The target was a gamma-butyrobetaine hydroxylase-like N-terminal domain-containing protein from Planctomycetota, and the sequence used here may be one domain of it.

Target sequence: MPTADPTDIFEASPSELGITWKDGHRSVYSLHHLRISCPCATCNDLRGKYGPLVINRDTIRLKGVEPTGRYALQLLWNDGHQTGIYAWEFLREICSCPECAKKGAAKS

The binder was a nanobody, a single antibody domain that contacts its target mainly through three loops, CDR1, CDR2 and CDR3. Both chains are numbered sequentially.

Starting binder sequence: QVQLQESGGGLVQPGGSLRLSCAASGSSSSLLRVGWYRQPPGKQREWVATIKLFGTTEYADSVKGRFAISRDNAKNTVYLQMNDLKPEDTAVYYCNARILGGNSWGQGTQVTVSS

Backbone model:
Amino acid sequence: MPTADPTDIFEASPSELGITWKDGHRSVYSLHHLRISCPCATCNDLRGKYGPLVINRDTIRLKGVEPTGRYALQLLWNDGHQTGIYAWEFLREICSCPECAKKGAAKS
Amino acid sequence: QVQLQESGGGLVQPGGSLRLSCAASGSSSSLLRVGWYRQPPGKQREWVATIKLFGTTEYADSVKGRFAISRDNAKNTVYLQMNDLKPEDTAVYYCNARILGGNSWGQGTQVTVSS
């Protein structure tokens, strides 16, 4: 089982965040993908009530990133949203690279 | 904007030690990379050492084994411990911090290694 131990965070492009992992895997996430996947209670409630979040792909940006202890990453968004604490395991699960996307599709 | 302030420079004898500090302020984001660079008299600025967010370090060959970079995330400060200093280490030392969407430079601190 691949571990969810990050070794680096980098800006892959103005609209993409990258993470490298201890097992050598490299994840690149669109900022839109990260924002619509926000795991906080408010976003979960909104998805439960209204379905998928509606976020403008062209304008959403990060203002910052902040590791939380050894287990998670807090993302600070330009829309003022900052309550999302993304566990490293969660970030590994939502990796959308072709290899990870095939695994996710097989399980759903 | 991130503002960087170097400190800890000075005059030291060959073989001596100094510790440089780079204190960051003005940003709510973690610094993805912090690097030390130096500009010797009459030469171009050259890379010295880098520390990444999770603590991975890299060093130029000329300082490997003598210099150690570290960071204190609680204080938002990066340090360069310089041991066994040599006259060729004489330079203005600059820190550079990489954040999302850009980077910042400090104003520099003078290190002079002289007998």

No experiment has tested anything described here; the structures and the outcomes alike are computed predictions. The site on the target was built largely from two strand segments, T7 to E11 and K63 to P67, with P6, L62, L76 and W88 close by. It combined nonpolar surface (I9, V65, P67, W88) with acidic side chains (D8, E11, E66). In the starting model, CDR1 of the binder ran along G64 to E66 and reached D8 and I9. CDR2 covered P6 to I9, P67 and W88, and CDR3 lay against E11, L62 and G64.

The first candidate carried the mutation L53I in CDR2. L53 of the binder rested against I9 and P67 of the target. Under the L53I variant, interaction with the target was predicted to be favoured, and the mutation was carried forward. I53 touched the same two residues, so the listed contacts do not explain the gain. The change kept the side chain nonpolar and altered only its branching.

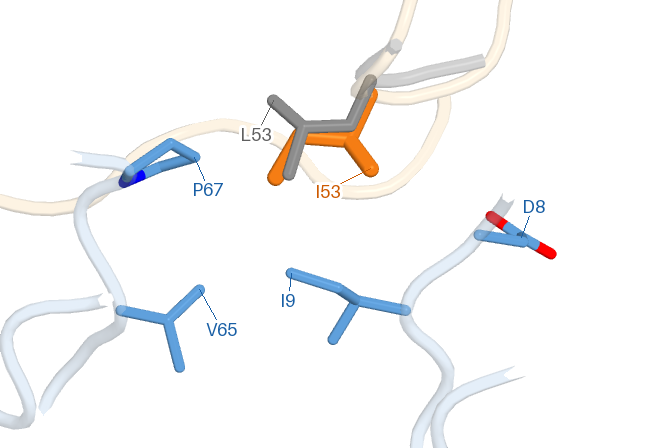
L53I in CDR2, with the old side chain in gray, the new one in orange and target residues D8, I9, V65 and P67 in blue. Only one of the repeated predictions is pictured each time, with dashes for its possible hydrogen bonds; the text follows the consensus of the predictions, so the two can differ.

The next candidate combined S29F in CDR1 with G102L in CDR3. S29 sat against G64, and its side chain hydrogen-bonded to the backbone of V65; G102 had no steady contact with the target. Scored S29F/G102L. Predicted verdict: a large loss. The best design so far still carried only L53I. F29 lay against G64 and L76, while L102 remained without a steady contact. Phenylalanine has no hydroxyl group, so the hydrogen bond to V65 could not be kept, which may have contributed. The pairing leaves each mutation's share unknown.

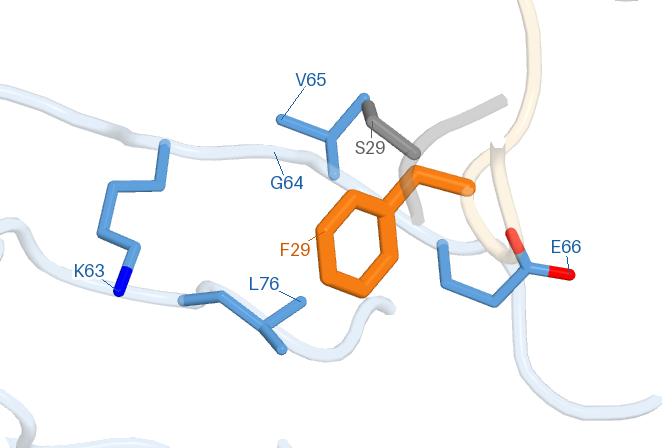
S29F in CDR1, shown with target residues K63, G64, V65, E66 and L76.

S29F was then paired with L100N in CDR3. In the best design so far, S29 had the G64 and V65 contacts already described, and L100 lay against E11, L62 and G64. Benchmarked against the running best, the S29F/L100N variant was predicted to rank far lower for binding, and it was set aside. F29 now met only L76. The N100 side chain hydrogen-bonded to the backbone of L62 and kept contact with that residue, but lost E11 and G64. Elsewhere, L32 of the binder gained F10, and K52 lost its salt bridge with D8. A polar side chain probably suited the nonpolar part of this pocket poorly, though S29F may also have cost something.

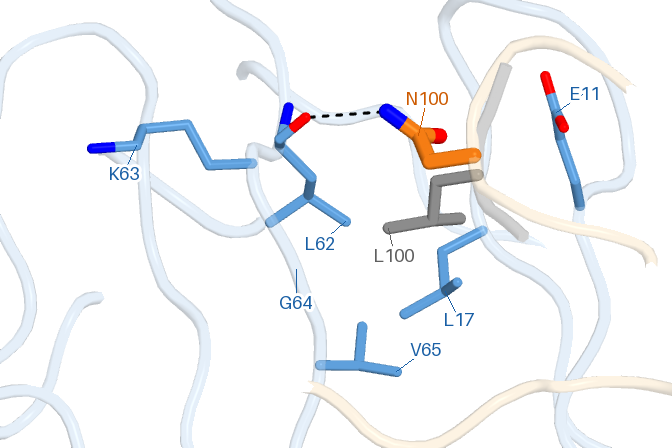
L100N in CDR3, shown with target residues E11, L17, L62, K63, G64 and V65.

I53P was tried alone. I53 touched I9 and P67 of the target. Under the I53P variant, interaction with the target was predicted to be strongly disfavoured, so I53 stayed. P53 kept I9 but lost P67, and the whole binder shifted. L31 of the binder moved onto V65, E66 and P67, while S29 lost G64 and V65 and S30 lost its backbone pairing with V65. Proline's rigid ring probably did not fit the loop shape that the original pose needed.

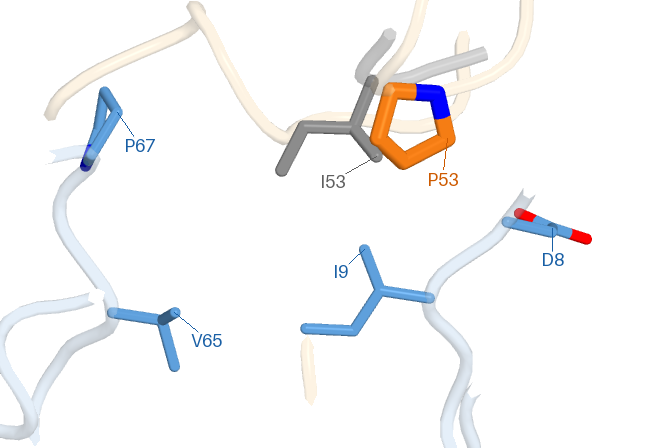
I53P in CDR2, shown with target residues D8, I9, V65 and P67.

The next candidate joined two CDR3 mutations, L100I and G102M. L100 touched E11, L62 and G64, and G102 had no steady contact. Scored L100I/G102M. Predicted verdict: gain. Both mutations were carried forward, alongside L53I. I100 kept the earlier contacts and added K63 and V65, whereas M102 still touched nothing steadily. The broader nonpolar contact at position 100 is a plausible source of the gain, but the two mutations were not separated.

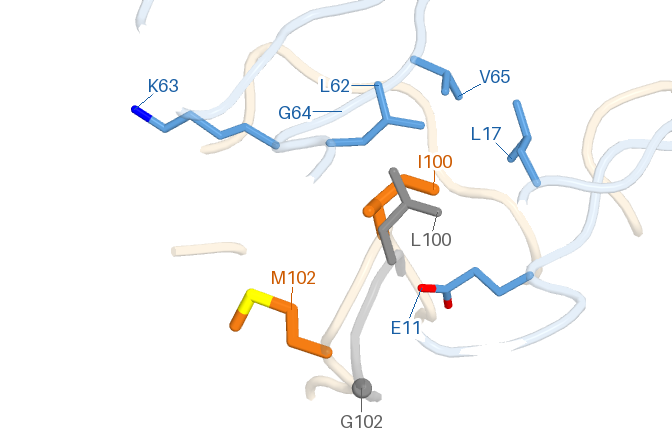
L100I, from the L100I/G102M candidate, shown with target residues E11, L17, L62, K63, G64 and V65.

F54L in CDR2 was combined with I100K in CDR3. F54 was in contact with P6, T7, D8, I9, P67 and W88; I100 touched E11, L62, K63, G64 and V65. Benchmarked against the running best, the F54L/I100K variant was predicted to rank far lower for binding, and neither mutation was kept. L54 held every earlier contact except W88. K100 kept only a side-chain hydrogen bond to the backbone of L62, and G101 lost its backbone hydrogen bond to E11. Leucine lacks the aromatic ring that had faced W88, and lysine put a charge where a nonpolar group had been. Either could have contributed.

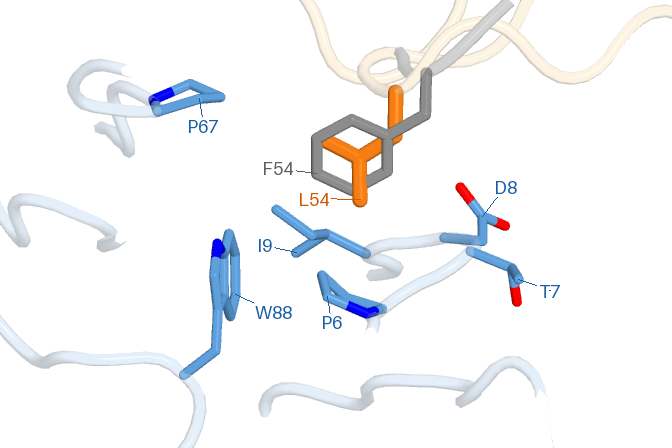
F54L, from the F54L/I100K candidate, shown with target residues P6, T7, D8, I9, P67 and W88.

K52N and T56I, both in CDR2, were tried together. K52 formed a salt bridge with D8, and T56 only grazed T7. Under the K52N/T56I variant, interaction with the target was predicted to be essentially unaffected, and the best design so far was left as it was. The N52 side chain hydrogen-bonded to D8 and to the backbone of T7, while I56 made fuller contact with T7. R33 lost its hydrogen bond to the backbone of I9, and F54 lost P67. The new contacts may simply have offset the lost ones.

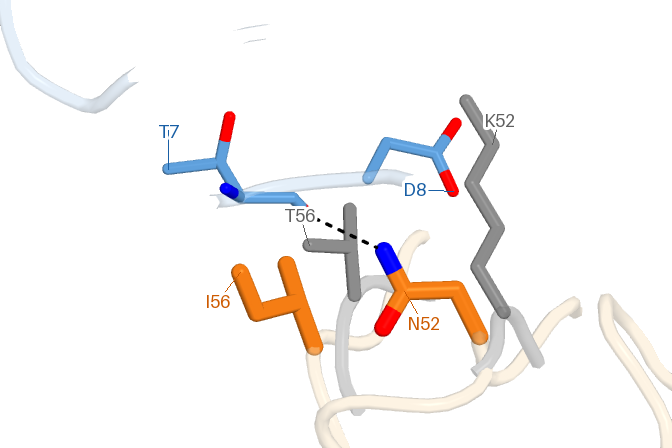
K52N/T56I in CDR2, shown with target residues T7 and D8.

S29N was paired with I100D. S29 touched G64 and hydrogen-bonded to the backbone of V65, and I100 had its five contacts from E11 to V65. Scored S29N/I100D. Predicted verdict: a large loss. Both original residues were retained. N29 paired backbone to backbone with K63, but D100 was left with only a weak contact to E11. L32 gained F10 and V65, and R33 gained F10 but lost the backbone of I9; S30 lost its pairing with V65. At position 100, aspartate replaced a nonpolar side chain with a negative charge near the acidic E11, a likely penalty, though S29N was not tested separately.

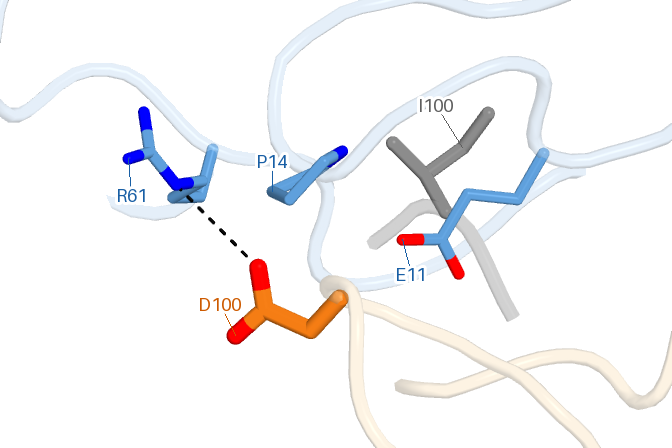
I100D, from the S29N/I100D candidate, with the old binder laid onto the new pose and target residues E11, P14 and R61 drawn.

F54G was tested alone. F54 spanned P6, T7, D8, I9, P67 and W88, the widest set of contacts made by any one binder residue. Benchmarked against the running best, the F54G variant was predicted to rank far lower for binding, and F54 was kept. The model no longer placed the binder reliably, so contacts for G54 cannot be read. Glycine has no side chain to fill the space left by the aromatic ring, which probably removed much of the CDR2 anchor.

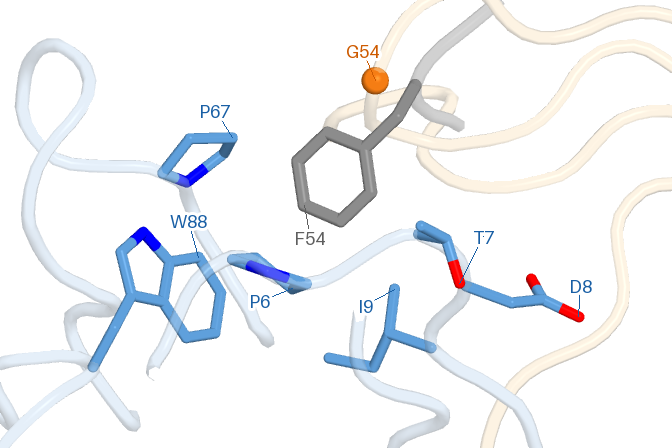
F54G in CDR2, shown with target residues P6, T7, D8, I9, P67 and W88.

Three mutations came together next: S28N and L32I in CDR1, and G101I in CDR3. S28 lightly touched E66 and L76, L32 rested on I9, and G101 made a backbone hydrogen bond to E11. Under the S28N/L32I/G101I variant, interaction with the target was predicted to be strongly disfavoured, and none of the three was adopted. N28 kept only a light touch on E66. I32 brushed I9, F10, E11 and V65 without settling on any of them, and I101 had only a weak contact with E11. The unchanged I100 lost E11, L62 and K63. Added bulk at position 101 may have disturbed CDR3, but the contacts cannot assign the loss to one mutation.

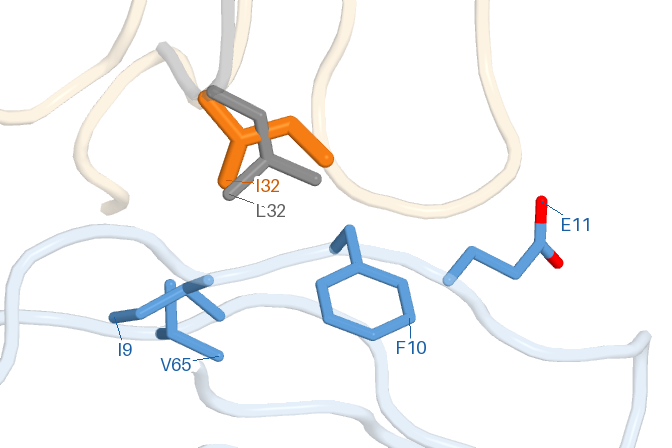
L32I, from the S28N/L32I/G101I candidate, shown with target residues I9, F10, E11 and V65.

The following candidate carried S30G, L32M and I100Y. S30 paired with V65 through its backbone and hydrogen-bonded to E66 through both backbone and side chain; L32 sat on I9, and I100 filled its CDR3 pocket. Scored S30G/L32M/I100Y. Predicted verdict: a large loss. The best design so far did not change. No reliable pose was obtained, so the new contacts are unknown. Glycine could not supply the side-chain hydrogen bond to E66, but the separate effects remain unresolved.

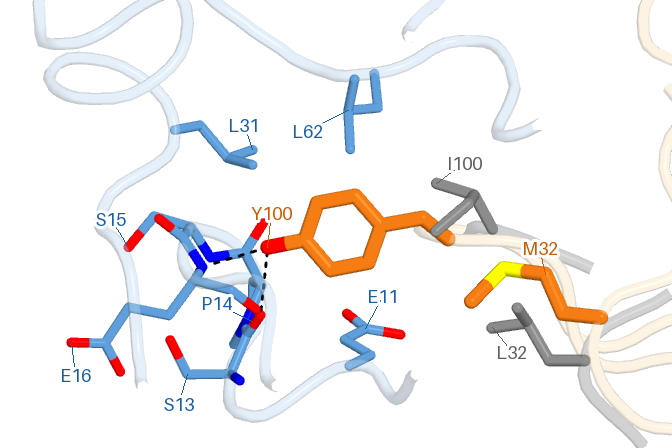
I100Y and L32M, from the S30G/L32M/I100Y candidate, shown with target residues E11, S13, P14, S15, E16, L31 and L62.

L32N changed CDR1 alone. L32 lay against I9 of the target. Benchmarked against the running best, the L32N variant was predicted to rank far lower for binding, and L32 was retained. N32 had no steady contact. S30 also lost its backbone pairing with V65, R33 its hydrogen bond to the backbone of I9, and I100 its contact with V65. A polar side chain probably could not replace leucine's nonpolar contact with I9.

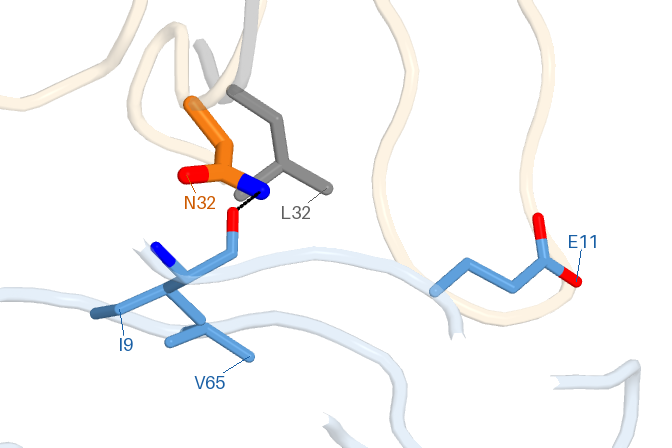
L32N in CDR1, shown with target residues I9, E11 and V65.

S28V was joined to I100V. S28 touched E66 and L76 lightly, and I100 held E11, L62, K63, G64 and V65. Under the S28V/I100V variant, interaction with the target was predicted to be about the same, so neither mutation was carried forward. V28 kept the same light touches, and V100 kept every contact except V65. Valine is also nonpolar and branched, though slightly smaller, which may be why it was tolerated.

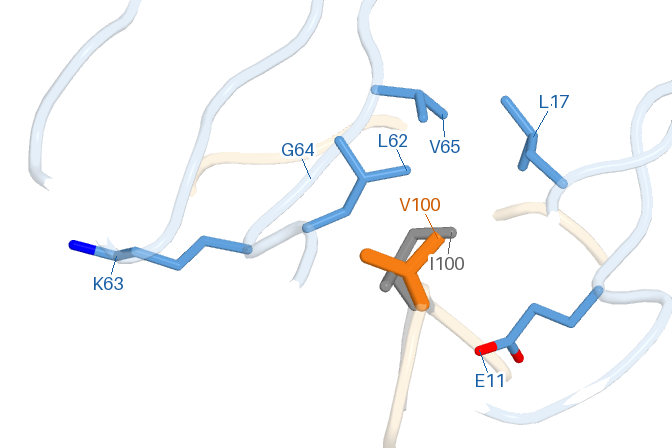
I100V, from the S28V/I100V candidate, shown with target residues E11, L17, L62, K63, G64 and V65.

K52N and T56I returned, now with I99A in CDR3. K52 held its salt bridge with D8, while T56 and I99 only grazed T7 and E11 respectively. Scored K52N/T56I/I99A. Predicted verdict: gain. All three mutations were carried forward. N52 again hydrogen-bonded to D8 and to the backbone of T7, I56 again rested on T7, and A99 still only grazed E11. The side-chain hydrogen bonds from S29 to V65 and from R33 to I9 were lost, as was F54's contact with P67. Since K52N/T56I alone had ranked level, I99A appeared to make the difference in this setting. The contacts do not show why.

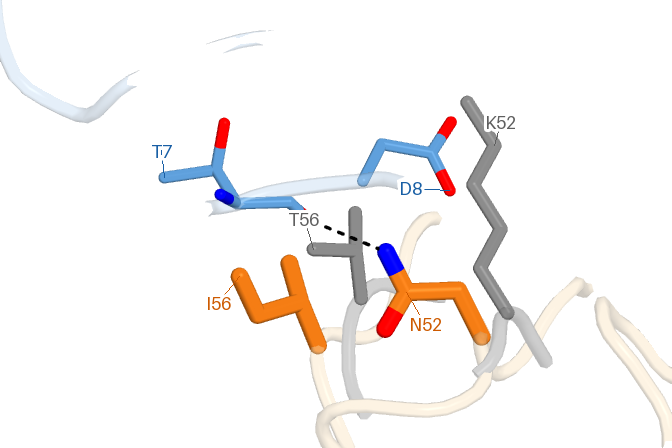
K52N/T56I, from the K52N/T56I/I99A candidate, shown with target residues T7 and D8.

S29T, I53D and I56L were then combined. In the updated best design, S29 touched G64, I53 lay on I9 and P67, and I56 rested on T7. Benchmarked against the running best, the S29T/I53D/I56L variant was predicted to rank far lower for binding, and all three were dropped. The T29 side chain hydrogen-bonded to the backbone of V65, but D53 only skimmed P67 and L56 only skimmed T7. S30 lost its backbone pairing with V65. A charged aspartate was probably a poor match for I9 and P67, although the other two mutations may have mattered too.

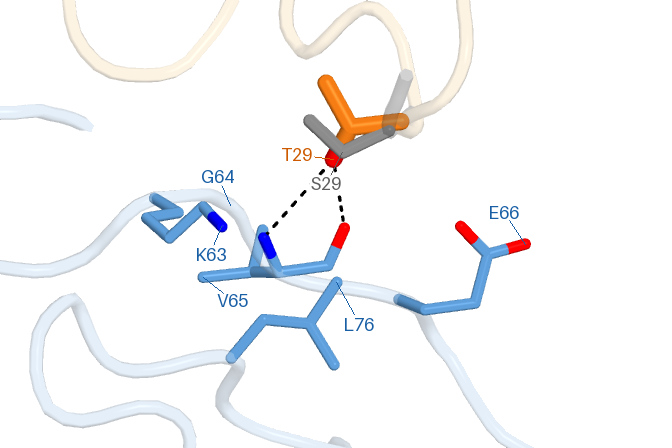
S29T, from the S29T/I53D/I56L candidate, shown with target residues K63, G64, V65, E66 and L76.

I53L, which restored the starting residue, was paired with I100F. I53 touched I9 and P67, and I100 ran from E11 to V65 through L62, K63 and G64. Under the I53L/I100F variant, interaction with the target was predicted to be disfavoured, and the best design so far stood. L53 kept P67 but lost I9. F100 kept E11, L62 and V65 and gained L17, but gave up K63 and G64, while L32 gained F10. The larger aromatic ring may have fitted the CDR3 pocket less well, but I53L could also account for some of the loss.

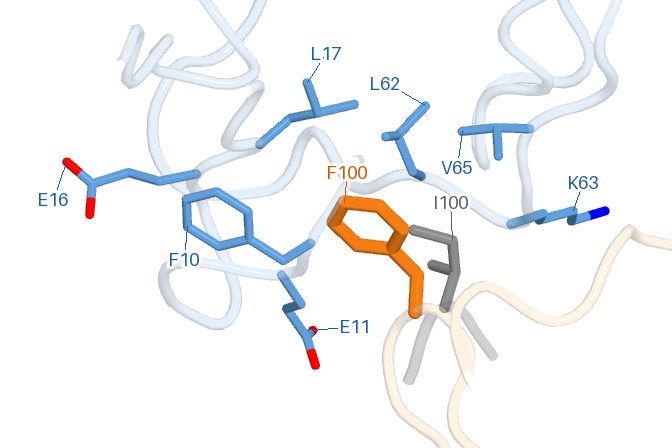
I100F, from the I53L/I100F candidate, shown with target residues F10, E11, E16, L17, L62, K63 and V65.

The overall best was therefore the design carrying K52N, L53I, T56I, I99A, L100I and G102M. It was predicted to rank far better than the starting binder, with a confidently modelled interface.

Final binder sequence: QVQLQESGGGLVQPGGSLRLSCAASGSSSSLLRVGWYRQPPGKQREWVATINIFGITEYADSVKGRFAISRDNAKNTVYLQMNDLKPEDTAVYYCNARAIGMNSWGQGTQVTVSS

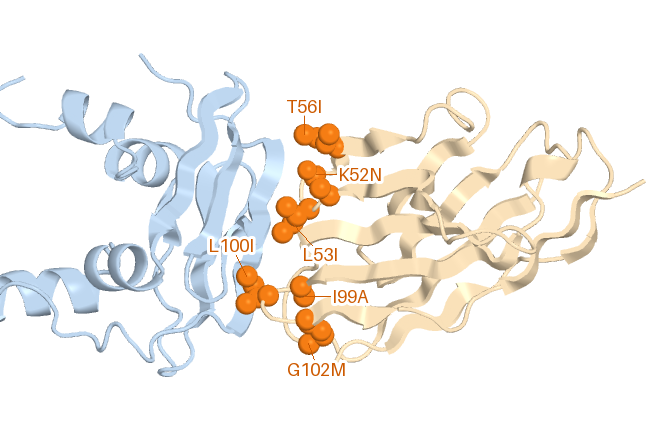
The whole final complex, with the target in pale blue, the binder in pale orange and the side chains that differ from the start as orange spheres.

Taken together, the predictions favor a binder that covers this target's nonpolar patches and meets its strand backbones with hydrogen bonds. The clearest requirement was an aromatic side chain at 54, where F54 spanned P6 to I9 and W88; glycine alone was strongly disfavoured, and leucine failed in a pair. Position 53 favored isoleucine against I9 and P67. Leucine was less favored and proline much less so, while aspartate appeared only in a losing combination. At position 32, leucine on I9 was preferred to asparagine; isoleucine and methionine were tried only alongside other mutations.

Position 100 favored a compact, branched nonpolar side chain facing E11, L62, K63, G64 and V65. Isoleucine was carried forward and valine was tolerated, whereas asparagine, lysine, aspartate, tyrosine and phenylalanine all appeared in losing combinations. Keeping S30 for V65 and E66, and G101 for the backbone hydrogen bond to E11, is a sensible but less certain choice, because neither was varied alone. The same caution applies to S29, whose replacements by phenylalanine, asparagine and threonine all came with other mutations.

Near D8, either lysine or asparagine at 52 was workable, the latter tested only with isoleucine at 56. Alanine at 99 was favored despite its slight contact with E11, and methionine at 102 was accepted without a steady contact. The main things to avoid are loss of the aromatic ring at 54, polar or charged side chains facing the nonpolar patches, and proline at 53.